# Editing a minibinder against a tRNA methyltransferase

The target was tRNA(Phe) 7-((3-amino-3-carboxypropyl)-4-demethylwyosine(37)-N(4))-methyltransferase 1 from Pyrococcus abyssi.

Target sequence: MRFTENFERAKKEALISLEIALRRGEVDEDIIPLLKKINEKPNYFTTSSCSGRISIMEMPDFGDKVNAKWLGKWHREVSLDEVLEAIRKHREGQLWLLVRSPILHVGARTLEDGIKLLNLGVSCGFKYSNIKSISDRKLIVEIRSTERLDALLGENGEILVSDDYMRKLVEIANAQVRRFKRKLKRFEERIEEL

Starting binder: SKFDAYLDEAEELIRLIKKYKGDKKNFAGIYQIIVLLMDAVENSDMSDEEKEELIKLLFAIRKLYDENQ

Folding the sequences together gives this model.
Amino acid sequence: MRFTENFERAKKEALISLEIALRRGEVDEDIIPLLKKINEKPNYFTTSSCSGRISIMEMPDFGDKVNAKWLGKWHREVSLDEVLEAIRKHREGQLWLLVRSPILHVGARTLEDGIKLLNLGVSCGFKYSNIKSISDRKLIVEIRSTERLDALLGENGEILVSDDYMRKLVEIANAQVRRFKRKLKRFEERIEEL
Amino acid sequence: SKFDAYLDEAEELIRLIKKYKGDKKNFAGIYQIIVLLMDAVENSDMSDEEKEELIKLLFAIRKLYDENQ
Repeated sequence: MRFTENFERAKKEALISLEIALRRGEVDEDIIPLLKKINEKPNYFTTSSCSGRISIMEMPDFGDKVNAKWLGKWHREVSLDEVLEAIRKHREGQLWLLVRSPILHVGARTLEDGIKLLNLGVSCGFKYSNIKSISDRKLIVEIRSTERLDALLGENGEILVSDDYMRKLVEIANAQVRRFKRKLKRFEERIEEL
Repeated sequence: SKFDAYLDEAEELIRLIKKYKGDKKNFAGIYQIIVLLMDAVENSDMSDEEKEELIKLLFAIRKLYDENQ
């Protein structure tokens, strides 16, 4: 395969970057075993990852993540009290409760290796997975789940929703976290099929 | 060369289409790769003549894909 020499270099670079991110605490601990299993496969390597999260964010306007401020961020289910504590920090702009699903970017050595990985991800419930890019160095597969919630909570220091509504939002967010955690577990258990 | 590398990948797609005929999950992934390779060729720094040749080949491969769905 014409990608072989470039693949080995790309994998080596990615493993160095992952080691740096691990030392800095920038990798979600709950997916570290999954990342290790993928990287142990000769024909695959990971480049970026997120295990999924619930966040409370304050931003000047919708979608302005560059100027956004994290008031809370969790890679797990949360209590209502944790959310209420985070929203007390709200001062300006729009206050949002966000759920974002897991996303993994994985390099594959060959086109066939990429197809195998894509199909595995989809079969584990990562229905938004795709072949993200192809170049003369590598093929990148995006393993992506479907969970998403964007809920406006407040504006300019004022909370716009009731406590009962907030409680329901937290319940829904936690249900989405349970869903993507099950998908991650199935994917991790089935990596040996690659 | 980049041309030779993309030509090799286009030829591999033909092999994969034949290999995965009748395997709905694996066959669907081939289509995504055809589209991505067309985009990669168009955005490359190869000559217009090299791009045209590869795009013609990739269109023929897409036709082969459609015939084997």

All structures and binding changes were predicted by computation, not measured.

## Step 1: I30Y/L36F

On the binder's second helix, Ile30 grazed target Ile115, while Leu36 rested against target Ile131 and Ile134. The edits were predicted to diminish binding and were dropped. No reliable pose emerged; perhaps one or both aromatic rings were too bulky.

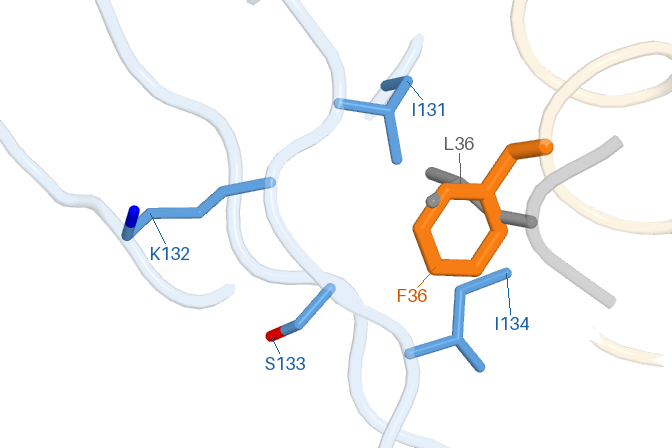
L36F is shown with the old side chain gray, the new one orange, and target residues Ile131 to Ile134 blue. In every panel, a dashed line is a polar contact in that particular model; only those that persist from model to model count as bonds in the text.

## Step 2: L16Y/I33A

Binder Leu16, on the first helix, touched target Glu112, and binder Ile33 covered target Leu111, Ile115 and Ile131. By the model, this variant was less likely to bind, so the starting design remained the current lead. Its placement was uncertain, but alanine may have left that hydrophobic patch poorly filled.

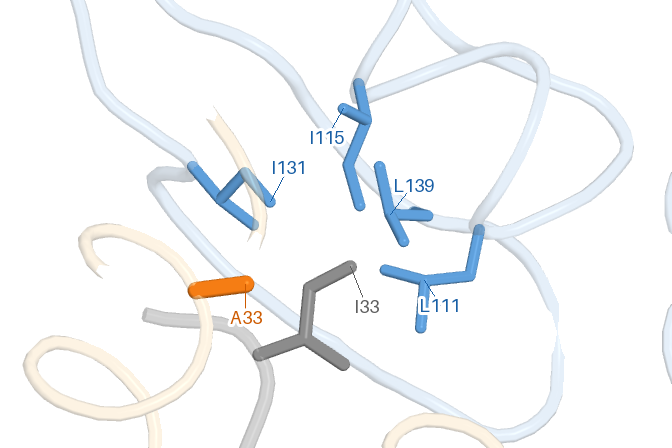
I33A is shown among target Leu111, Ile115 and Ile131.

## Step 3: Y6F/E9K

Binder Tyr6 had no steady contact, whereas Glu9 touched target Phe3 and Leu111 and formed a salt bridge with target Arg2. The pair was predicted to boost binding and was carried forward.

Phe6 lay against target Ser135 and Asp136, while Lys9 hydrogen-bonded to their backbone. Binder Glu12 also gained hydrogen bonds to the backbone of target Leu111 and Glu112. Removing a negative charge may have eased the approach to the acidic Asp136 loop, though neither edit was tested alone.

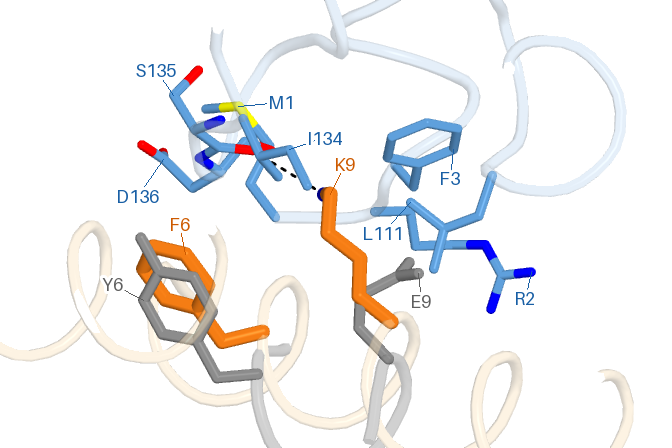
Y6F/E9K appears with target Arg2, Phe3, Ser135 and Asp136.

## Step 4: E12I/I30Q

Binder Glu12 held those backbone hydrogen bonds, and Ile30 still brushed target Ile115. Replacing them was predicted to be severely damaging, and the current lead stood. The variant could not be placed confidently. Isoleucine's side chain cannot form hydrogen bonds, a plausible cause, although Gln30 may have contributed.

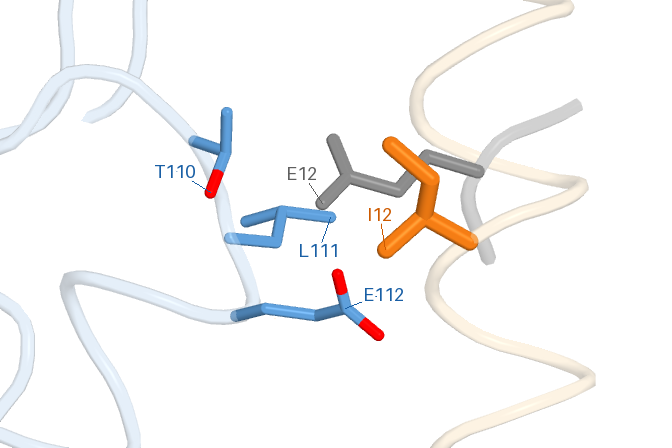
E12I is drawn beside target Thr110, Leu111 and Glu112.

## Step 5: S1D/K2M

At the binder's N-terminus, Ser1 lacked a steady partner and Lys2 leaned on target Asp136. The edits were predicted to be tolerated, without benefit, and were not kept. Asp1 reached target Met1, and Met2 preserved the Asp136 contact, suggesting that it needed no positive charge.

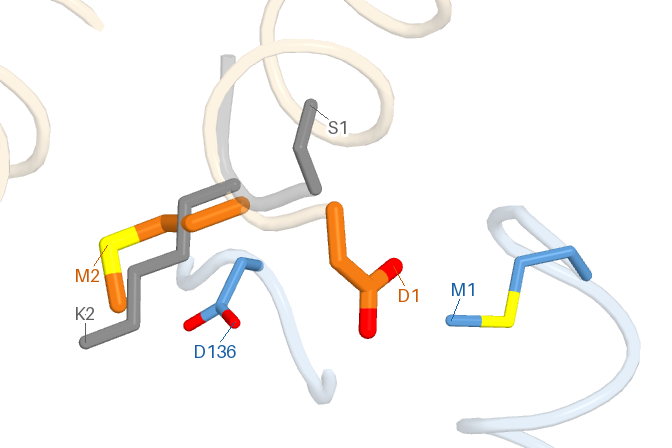
S1D/K2M is shown with target Met1 and Asp136.

## Step 6: S1F/Y20H

Binder Ser1 was free, while Tyr20 hydrogen-bonded to target Glu112 and packed against it and Ile115. Binding was predicted to diminish, and the pair was discarded. His20 kept only the hydrogen bond. Phe1 met target Ile134 to Asp136, but binder Lys2 and Ala5 lost that loop, so the new packing may have displaced more useful contacts.

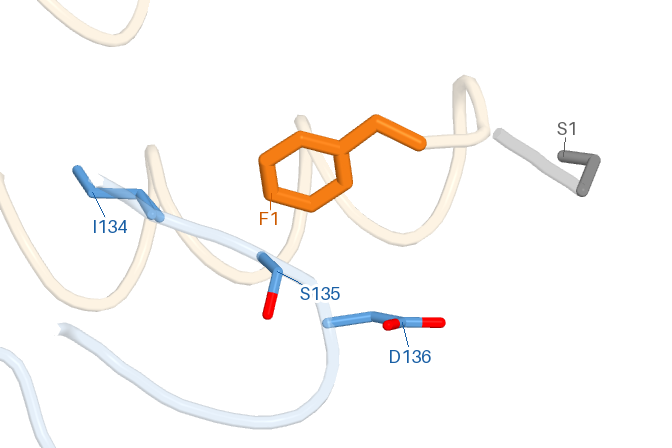
S1F appears near target Ile134, Ser135 and Asp136, with the old binder overlaid on the new pose.

## Step 7: K25E/I33M

Binder Lys25 touched target Asn119, and binder Ile33 sat against target Leu111, Ile115 and Ile134. These edits were predicted to be damaging and were left behind. Glu25 scarcely reached Asn119, while Met33 exchanged Ile134 for target Leu118 and Ile131. The pose shifted, possibly to accommodate the longer methionine, and several contacts with the Asp136 loop disappeared.

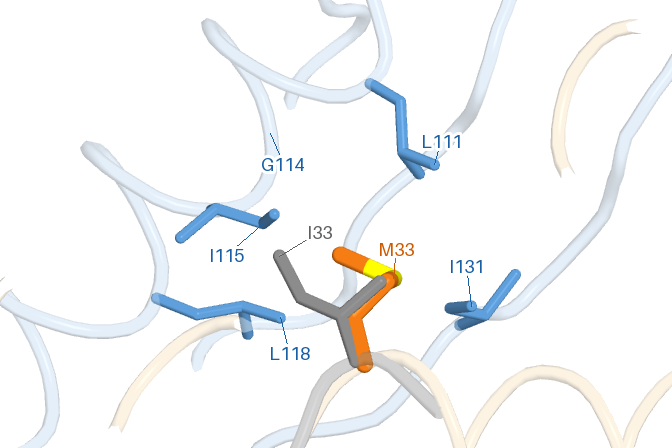
I33M is shown with target Leu111, Ile115, Leu118 and Ile131, the old binder superimposed on the new pose.

## Step 8: E12M/K19M

Binder Glu12 bonded to the target backbone, and Lys19 formed a salt bridge with target Glu112. The model found this variant far less likely to bind, and it was rejected. No dependable pose resulted. Methionine can replace neither polar interaction, and a second large loss involving Glu12 suggested that it was an anchor.

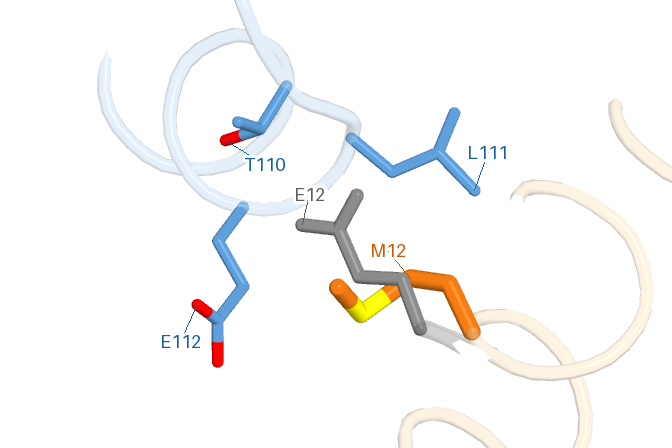
E12M appears beside target Thr110, Leu111 and Glu112.

## Step 9: K25R/N26S

Binder Lys25 touched target Asn119, while Asn26 hydrogen-bonded to it and contacted target Ile115. The combination was predicted to boost binding greatly and became the current lead.

Arg25 spanned target Asn119 and Val122, and Ser26 retained the hydrogen bond. Farther away, binder Lys9 traded target Phe3 for Leu111. A broader side chain beside a smaller one may have seated the helix better, though these modest changes hardly explained so large a gain.

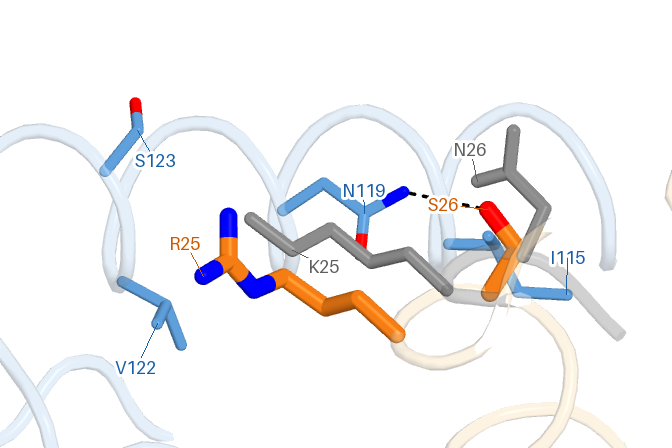
K25R/N26S is drawn with target Ile115, Asn119 and Val122.

## Step 10: S1D/Q69N

At the binder's ends, Ser1 skimmed target Arg2 and Gln69 had no lasting contact. Predicted binding was essentially unchanged, so the current lead stayed. Neither replacement gained a partner, as might be expected of peripheral residues.

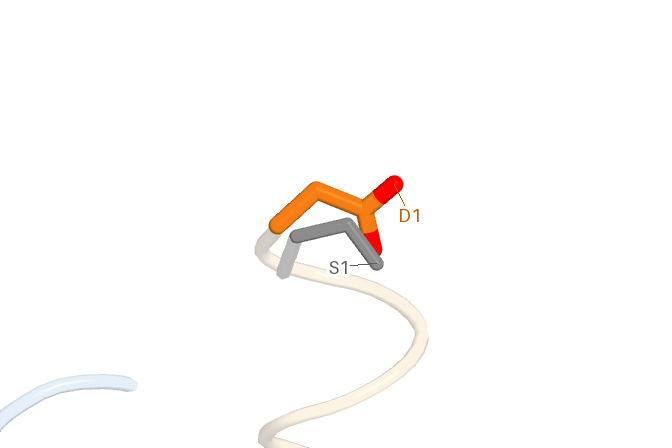
S1D is shown with no target residue near enough to draw.

## Step 11: F6N/Y20Q

Binder Phe6 lay on target Ser135 and Asp136, and Tyr20 engaged target Glu112. The edits were predicted to diminish binding and were set aside. Neither new residue held a steady contact, probably because the smaller amides lacked the rings' reach and packing surface.

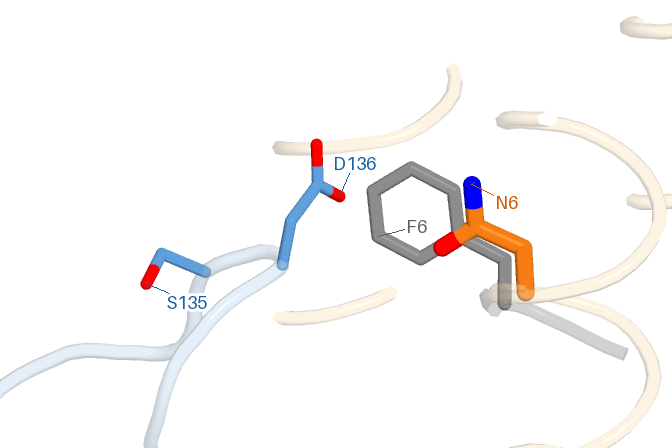
F6N appears with target Ser135 and Asp136.

## Step 12: A5F/G29W

Binder Ala5 touched target Phe3 and Asp136, while Gly29 only just reached target Leu118 and Ile131. The pair was predicted to be advantageous and joined the current lead.

Phe5 added target Ser135, although neighboring Phe6 lost its loop contacts. Trp29 spread over target Ile115, Leu118 and Asn130 and hydrogen-bonded to Asn119. With its broad face and NH donor, the indole plausibly suited this partly polar surface, but either edit could have supplied the gain.

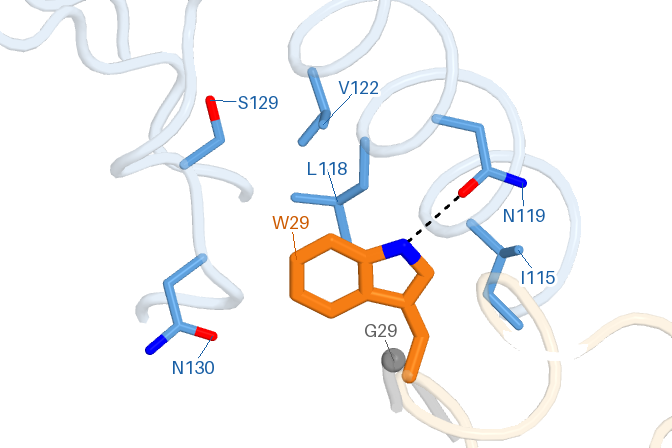
G29W is shown among target Ile115, Leu118, Asn119 and Asn130.

## Step 13: D4V/F5Y

Binder Asp4 and Phe5 both touched target Phe3, with Phe5 also meeting target Ser135 and Asp136. The change was predicted to be neutral and was not adopted. Val4 lost contact, while Tyr5 kept the ring's packing and hydrogen-bonded to the Ser135 backbone. These effects may have been small or offsetting.

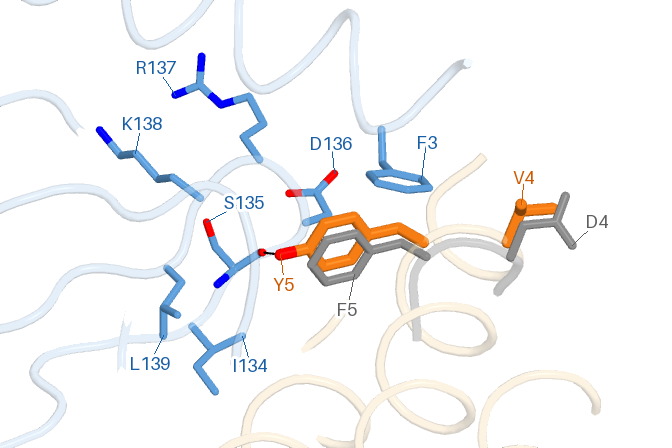
D4V/F5Y appears near target Phe3, Ser135 and Asp136.

## Step 14: K9W/L36M

Binder Lys9 now touched only target Leu111, and Leu36 lay against target Ile131 and Ile134. By the model, the variant was about equally likely to bind, leaving the current lead in place. Trp9 reached widely, including to target Phe3, Ile134 and Leu139, while Met36 swapped Ile134 for target Ser133. The broader contacts did not explain the flat result.

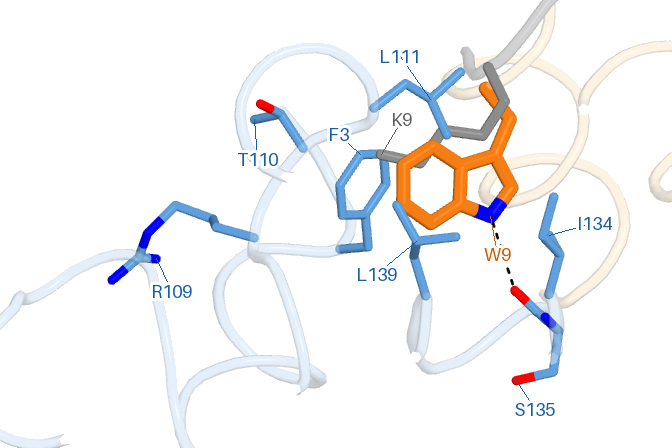
K9W is drawn with target Phe3, Leu111, Ile134 and Leu139.

## Step 15: Y20Q/S26Y

Binder Tyr20 and Ser26 hydrogen-bonded to target Glu112 and Asn119, respectively. The edits were predicted to be damaging and were dropped. Tyr26 kept its bond and added packing against target Ile115, but Gln20 again made no steady contact, and binder Glu12 lost its bond to the Glu112 backbone. Loosening around Glu112 was a likely cause.

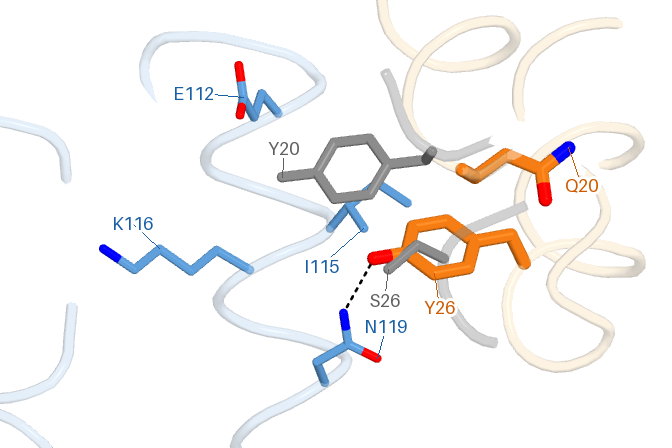
Y20Q/S26Y is shown with target Glu112, Ile115 and Asn119.

## The design with A5F/Y6F/E9K/K25R/N26S/G29W

The best design came from step 12 and was, by the model, far more likely to bind than the starting binder.

Final binder: SKFDFFLDKAEELIRLIKKYKGDKRSFAWIYQIIVLLMDAVENSDMSDEEKEELIKLLFAIRKLYDENQ

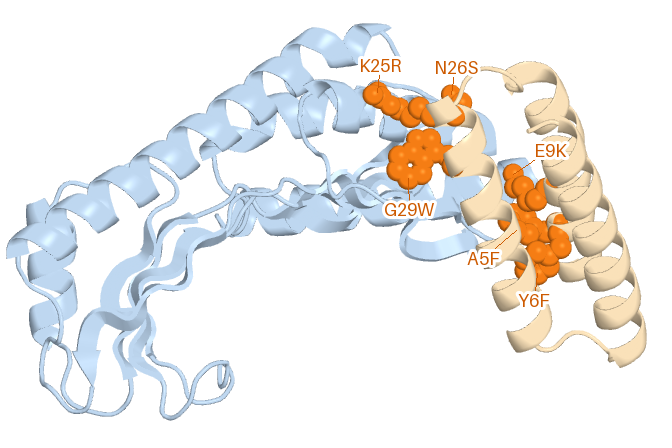
The final complex shows the target in pale blue and the binder in pale orange, with changed side chains as orange spheres.

## What the target wants from a binder

The predictions favored a hydrophobic center, with binder Leu13, Ile33, Leu36 and Leu37 covering target Leu111, Ile115, Ile131 and Ile134. Beside it, they favored binder Glu12 accepting backbone hydrogen bonds, and a positive Lys19 and aromatic Tyr20 engaging target Glu112. Target Asn119 was best served by a long Arg25, small polar Ser26 and broad Trp29. Near target Phe3 and the Asp136 loop, the preferred binders had aromatic rings at positions 5 and 6, and lysine or tryptophan rather than glutamate at 9.

The predictions argued against hydrophobic replacements for Glu12, smaller residues at 20, and alanine or methionine at 33, while editing the termini brought no gain. Because all edits came in pairs, each single-position preference remained an inference.